An arginine flanked by two valines sits in the middle of the binding site on TsaE, a tRNA threonylcarbamoyladenosine biosynthesis protein from Actinomycetes. A minibinder of 71 residues pairs one of its strands with the target strand carrying this arginine and lays a helix alongside. Every structure and outcome described here comes from computational prediction, and none from measurement.

The target sequence is: MQPSNGVDGQQWTRTLTVHSVAELQRFAAGLGGDLAAGDLLILTGGLGAGKTTFTQGLGRGLGVRPGIISPTFVLVRVHPPLSGGPALVHVDAYRLESAADIDDLDLESTMDSSVTVVEWGAGRVEHLAANRLEIRLERPVGSQPVPSSSPETDDDDEPREVLITAFGQRWANTRPAVGLLD

The starting binder is: RRKSLLAAIVEAVRRYDDGEISYEEFFEALEEIARARGATLSLVLDDDGYPAYRFEPPDGKIIFLPPPPPR

Structure prediction before any mutation:
């Protein structure tokens, strides 16, 4: 009934399944190696879907200071590069109530020298960059995610689906996300 | 210029990474960035034991910066 809609500026969409934390992080590291200053990533996924685990992999691929954790009482973490390249600006927008709260952070002024990753940014941060990746992490359909709320151990071998949607001209001529793994 | 707290921090990180300033100059820049904006700067361990510079501005929008490695 609803048509498969095009979102303005959408270049492509790709879905893949990863079967372990290690695979998720390898995929994220490959993607991180292809990112550049000015890139915006919006992460969406429920509790335990792997957003922070993904960002840890991304940070390895970017070559930034490790210690990437979910910002529970911290709004923004800035991870310096280890030896050249952009910093990682990691934001958890869950506690922010409005786009105005995000505008007060002034993320736009940092983007010339950083890759920006916003957890829970959907609907709030798209205005920051015309070029972006929207990444959704989900446990497979038919799973019982509530009973598997075992502690978030990142060594879990349960599969996850990764949906990546690319927007803006920066991504127009890129290969599907599979090519970014290389 | 009147950069935001976040923008000033990210710029200091860039300058250090590019070799424009030494580690000592980088730390001095962080202190000045915090002072100029009325923010408290401290070195803390976060909930998972990672060290970070903690900037707390008057509006309470806290920013963490894990220290870059020495060059």
């Amino acid at each position: 009934m609803q048509p498969s809609n095009g979102v303005d500026g959408q270049q492509w969409t790709r879905t893949l399944t990863v079967h372990s934390v290690a695979e998720l992080q390898r995929f994220a590291a490959g993607l991180g190696g292809d990112l550049a200053a000015g890139d915006l990533l919006i992460l969406t996924g429920g509790l335990g879907a792997g957003k922070t685990t993904f960002t840890q992999g991304l940070g390895r691929g970017l070559g930034v200071r490790p210690g990437i954790i979910s910002p529970t009482f911290v709004l923004v973490r800035v991870h310096p590069p280890l030896s050249g390249g952009p910093a990682l600006v990691h934001v958890d927008a869950y506690r922010l109530e409005s786009a105005a709260d995000i505008d007060d952070l002034d993320l736009e002024s940092t983007m010339d020298s950083s890759v920006t990753v916003v957890e829970w940014g959907a609907g709030r941060v798209e205005h920051l960059a015309a070029n972006r990746l929207e990444i959704r992490l989900e446990r497979p359909v038919g799973s019982q995610p509530v009973p598997s709320s075992s502690p978030e151990t990142d060594d879990d071998d349960e599969p996850r689906e990764v949906l990546i949607t690319a927007f803006g001209q920066r991504w127009a001529n890129t290969r599907p996300a599979v090519g970014l793994l290389d | 210029r009147r950069k935001s707290l976040l923008a000033a921090i990210v710029e200091a990180v860039r300058r250090y990474d590019d070799g424009e300033i030494s580690y000592e100059e980088f730390f001095e820049a962080l202190e000045e960035i915090a002072r100029a904006r009325g923010a408290t700067l401290s070195l803390v361990l976060d909930d998972d034991g990672y060290p970070a510079y903690r900037f707390e501005p008057p509006d309470g929008k806290i920013i963490f910066l894990p220290p870059p490695p020495p060059r």

The arginine is the target's R77, and the binder's F64 forms backbone hydrogen bonds with its neighbors, V76 and V78. Each round is compared with the baseline, the best design so far.

Round 1 makes the changes L65→K and P69→I, and the calculation strongly disfavors them. In the baseline, L65 rests on the target's V78 and P80, and P69 on its L82. The variant has no reliably predicted placement, so its contacts cannot be read. Putting a charge against a nonpolar patch is a plausible cause, though neither change is isolated.

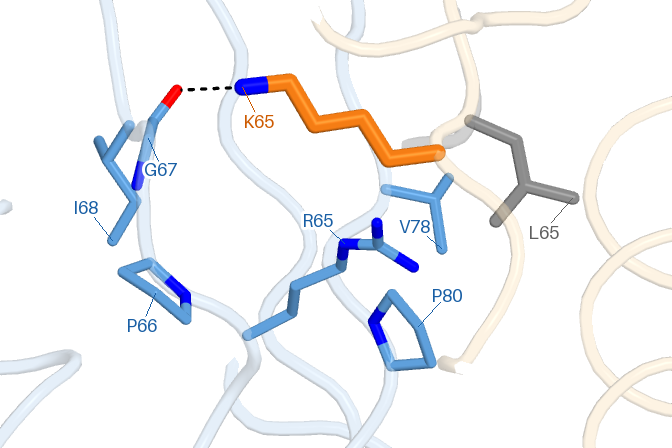
L65→K, with the old side chain in gray, the new one in orange, and target residues including V78 and P80 in blue. Only one of the repeated predictions is pictured each time, with dashes for its possible hydrogen bonds; the text goes by what most predictions agree on, which may be fewer bonds.

Round 2 combines D48→I with P66→Q, a pair that is favored and becomes the baseline. Position 48 still touches the target's I69, now with a matching hydrocarbon side chain. The binder's proline at 66 simply lay against target H79. Glutamine hydrogen-bonds to that histidine and to the backbone of the target's own P66, touches its R65 and P80, and pairs backbones with its V78. These gains may outweigh the loss of binder I62's backbone bond to target L75 and of binder L65's contact with target P80.

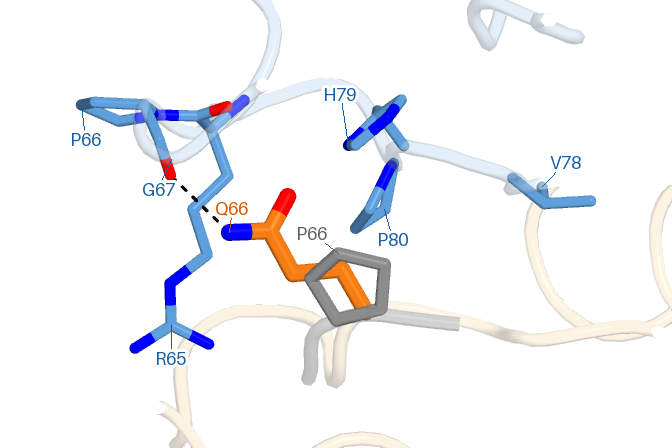
P66→Q among the target's R65, P66, V78, H79 and P80.

Round 3 tries L6→N with F64→L and is strongly disfavored. Leucine at 64 keeps the phenylalanine's contacts. Asparagine at 6, however, gives up the target's V76, L107 and T110 for a hydrogen bond to the backbone of its L105, making lost hydrophobic packing the likelier cause.

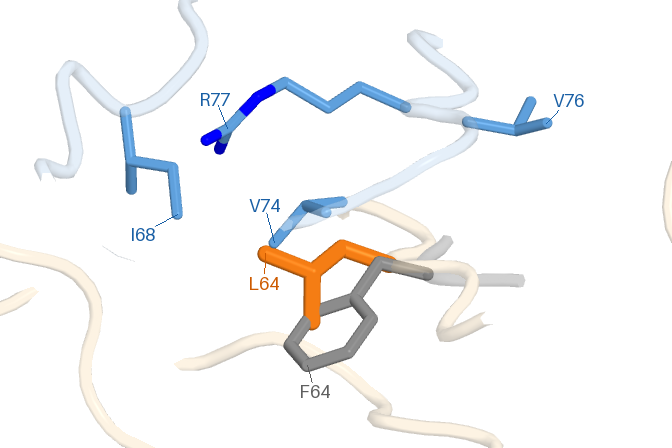
F64→L beside the target's V74, V76 and R77.

In round 4, S4→G leaves the calculation indifferent, and the baseline stays. Serine's hydrogen bond to target D106 disappears, while binder I62 regains its backbone bond to target L75. Either the serine's bond matters little or the two effects offset each other.

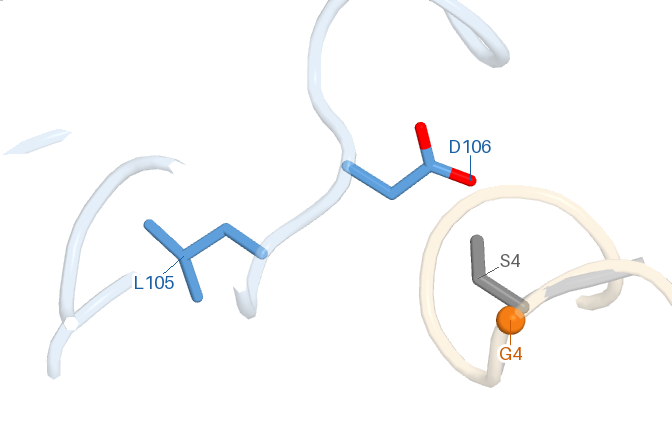
S4→G near the target's L105 and D106.

Round 5 brings L6→M and K61→H, which are strongly disfavored. Methionine reaches the target's V78 and V89 but leaves its L107, and binder V10 loses touch with V78. Histidine trades lysine's salt bridge with target D104 for a hydrogen bond to the backbone of target D101. The longer methionine may disturb how the helix sits, but the histidine could also contribute.

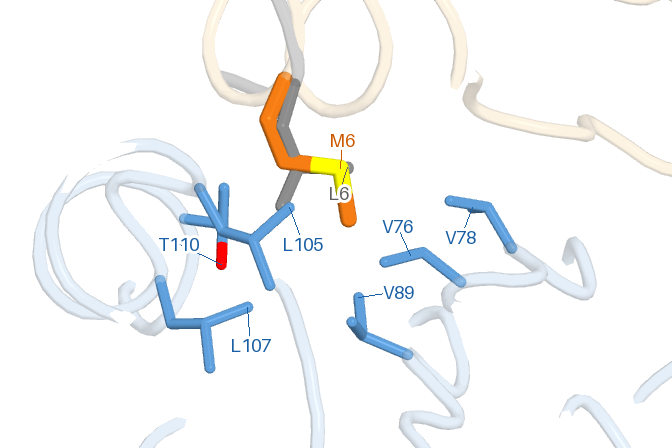
L6→M amid the target's V76, V78, V89, L107 and T110.

Round 6, with D47→H and L65→M, is neither favored nor disfavored and is not kept. Position 47 only grazes the target's I69 in either form. Methionine lies on target V78 as leucine does, suggesting that another nonpolar side chain can serve at 65.

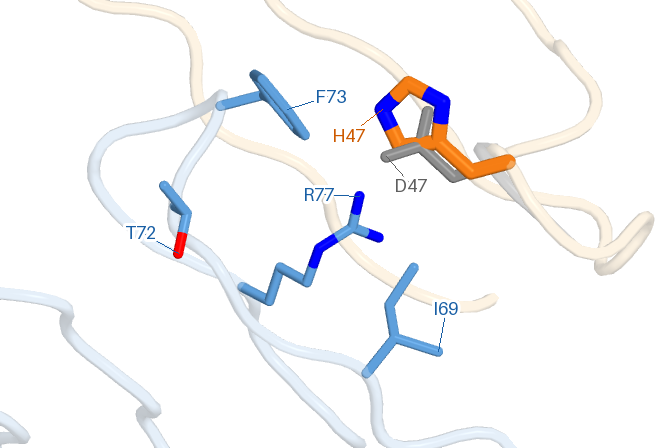
D47→H near the target's I69, T72, F73 and R77.

Round 7 changes I63→N alone, and the calculation strongly disfavors it. Isoleucine only brushes the target's V76 and V78, and asparagine its V74 and V76, so direct contacts explain little. Elsewhere, binder K61 loses its salt bridge to target D104, while binder R14 and Q66 lose contact with target S113 and P80, respectively. Isoleucine suits strands well and may hold this one in a shape on which the wider interface depends.

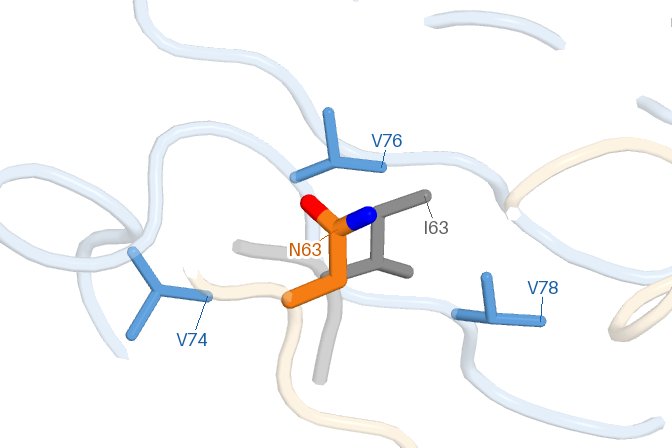
I63→N opposite the target's V74, V76 and V78.

In round 8, D18→A and P69→L are favored, and both are carried forward. Position 18 has no consistent target contact before or after. Leucine at 69 keeps the target's R65 and lets go of its L82. The contacts do not account for the gain.

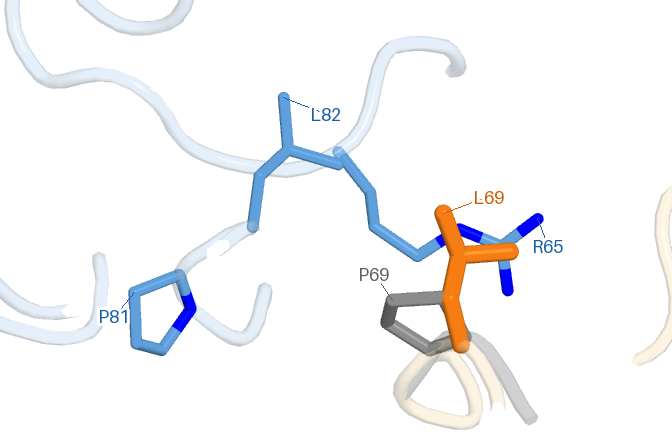
P69→L with the target's R65, P81 and L82.

Round 9 pairs D17→Y with I62→R, and the result is strongly disfavored. Tyrosine adds contact with the target's P80, and its hydrogen bond goes to the backbone of target P81, where aspartate's went to that of G84. Arginine at 62 merely skims the target strand, losing isoleucine's packing against V74. Either the bulkier helix residue or the loosened strand contact could be responsible.

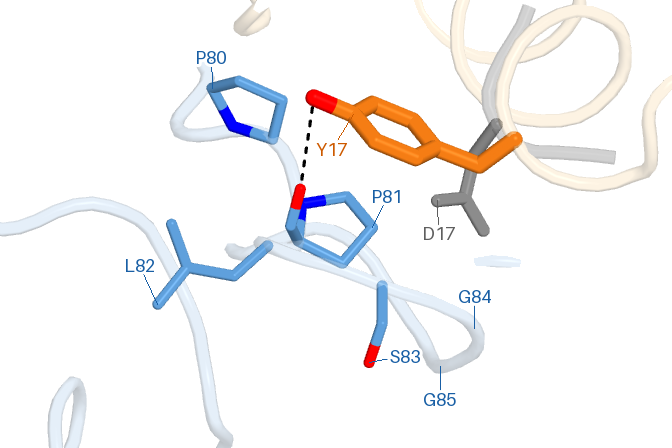
D17→Y along the target's loop from P80 to G85.

Round 10 introduces S4→V and R14→M to no clear effect, so the baseline holds. Valine touches target D106 without serine's hydrogen bond, again suggesting that the bond is dispensable. Methionine keeps arginine's contact with target S113 and adds target P81, with no evident benefit.

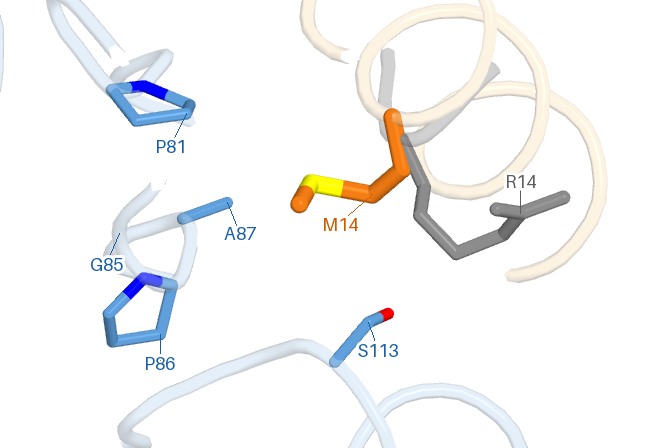
R14→M near the target's P81 and S113.

In round 11, L6→S and Y50→L are disfavored by the calculation. Like asparagine earlier, serine leaves the target's V76 and T110 and hydrogen-bonds to the backbone of its L105. Leucine at 50 hardly reaches target G67, on which tyrosine rested. A polar residue again seems a poor substitute at 6, although position 50 may share the cost.

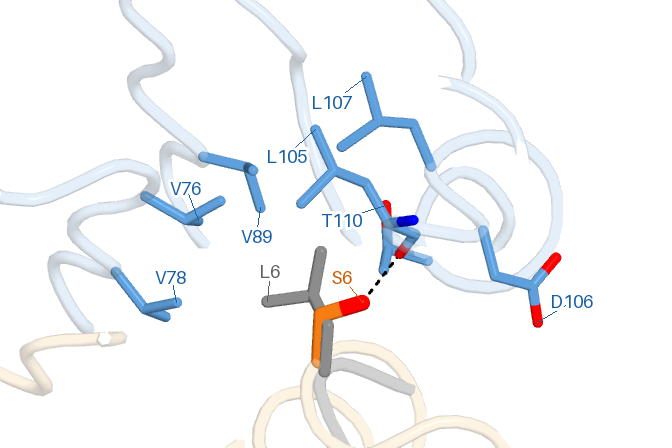
L6→S among the target's V76, L105, L107 and T110.

Round 12 makes the single change F64→Q, which is favored and enters the baseline. Glutamine preserves the backbone bonds to the target's V76 and V78 and the contacts with its V74 and R77, and adds a hydrogen bond to R77. An amide can accept a hydrogen bond from arginine, which may explain the gain even as binder Y50 loses contact with target G67.

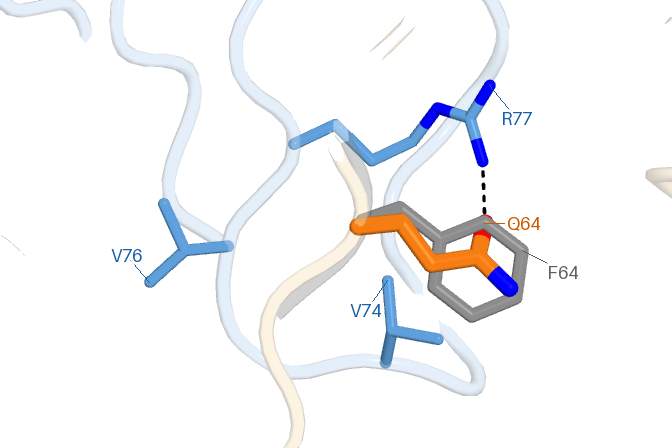
F64→Q beside the target's V74, V76 and R77.

Round 13 tests K61→P, which comes out level with the baseline and is not adopted. Lysine's salt bridges to the target's D101 and D104 vanish, as does binder I62's backbone bond, while proline lies against the target's L75 and L105. Nonpolar contact can apparently stand in for these charge pairs.

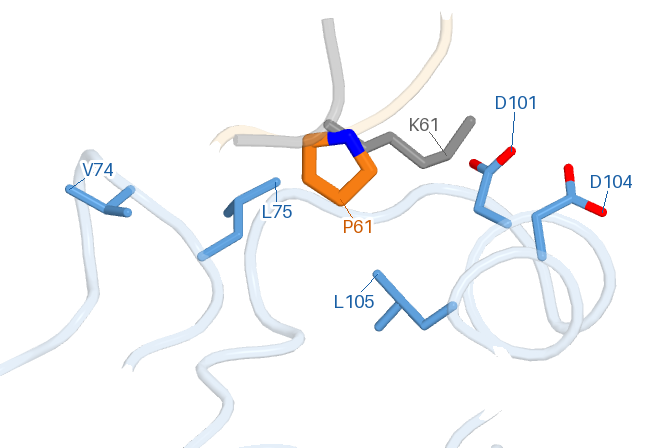
K61→P with the target's L75, D101, D104 and L105.

For round 14, Q64→F and Q66→M, the calculation has no clear preference, and both glutamines stay. The side-chain hydrogen bonds to the target's R77, H79 and P66 go, but backbone pairing at both positions persists. Binder Y50 and L69 pick up target G67 and L82, respectively. These contacts may compensate, which cautions against treating either glutamine as essential.

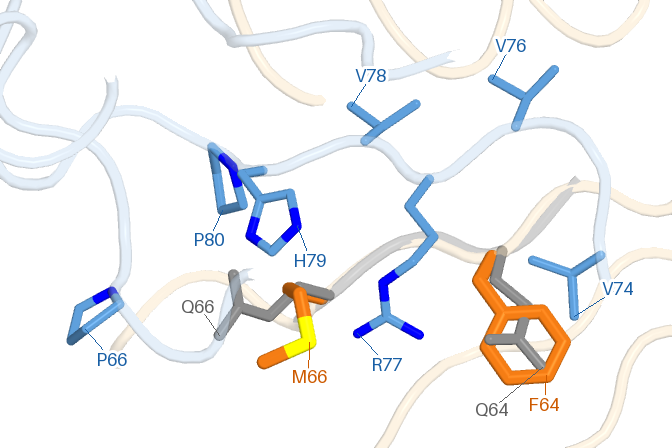
Q64→F and Q66→M along the target's V76, R77, V78, H79 and P80.

Round 15 applies R14→A and K61→I, with a neutral outcome that leaves the baseline in place. Alanine scarcely reaches target S113, which binder V10 now touches. Isoleucine replaces the salt bridges with packing against the target's L96, D101 and L105. Binder Q64 also loses its hydrogen bond to target R77, so that bond may be only part of the explanation for round 12.

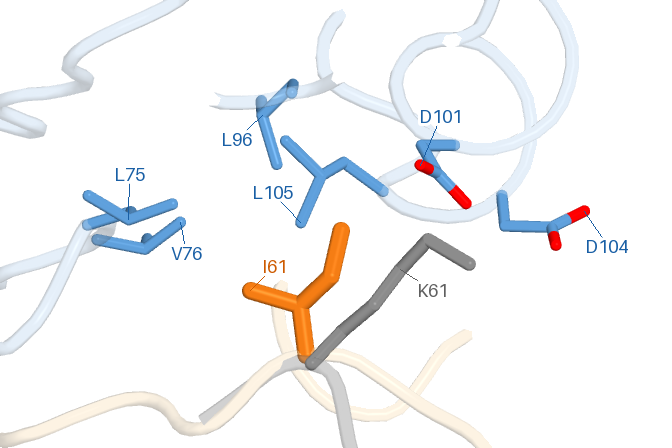
K61→I among the target's L96, D101, D104 and L105.

Round 16 makes D46→N and I62→Q, which are neither favored nor disfavored and are not kept. Position 46 still touches target I69, and position 62 still touches target V74, though its backbone bond to target L75 is lost. Glutamine thus retains the packing that arginine gave up in round 9, perhaps the reason it is tolerated.

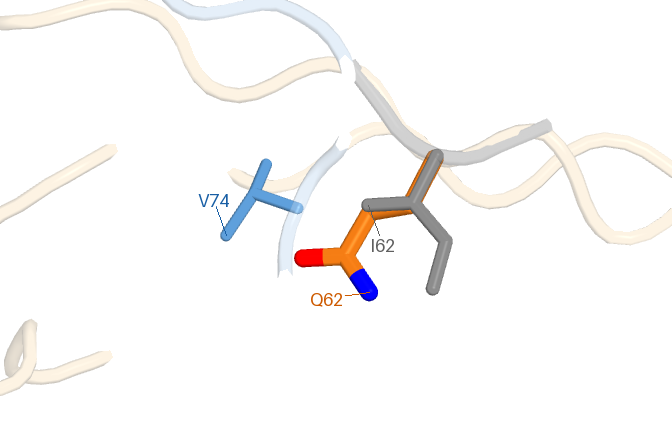
I62→Q next to the target's V74.

The best design is the baseline reached in round 12, which carries D18→A, D48→I, F64→Q, P66→Q and P69→L. The calculation strongly favors it over the start and predicts its interface with confidence.

Its sequence is: RRKSLLAAIVEAVRRYDAGEISYEEFFEALEEIARARGATLSLVLDDIGYPAYRFEPPDGKIIQLQPPLPR

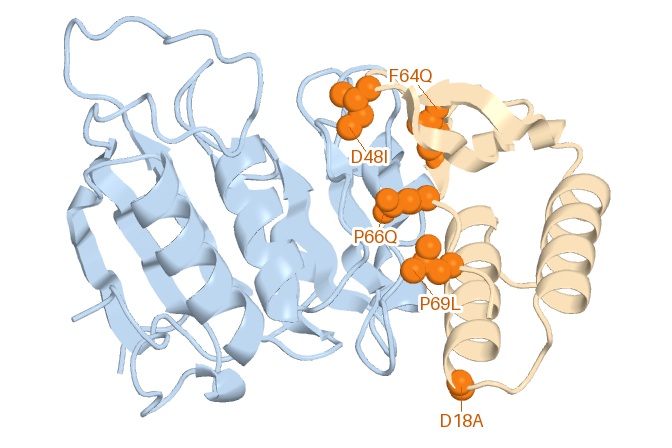
The final complex, with the target in pale blue, the binder in pale orange, and side chains that differ from the start as orange spheres.

Against this target, the predictions favor a binder strand whose backbone pairs with the target's V76 and V78 through positions 64 and 66. Glutamine is preferred to phenylalanine at 64, beside target R77. Glutamine at 66 and isoleucine at 48 are favored as a pair, as are alanine at 18 and leucine at 69. Hydrophobic residues appear to support this core: isoleucine at 63, leucine or methionine at 65 against target V78, and leucine at 6 against target V76 and T110.

Binder positions 4, 14 and 61 tolerate several substitutions, and salt bridges to the target's D101 and D104 seem optional. The clearest change to avoid is asparagine at 63. On the weaker evidence of paired changes, the predictions also discourage polar residues or methionine at 6, lysine at 65, and tyrosine at 17 together with arginine at 62.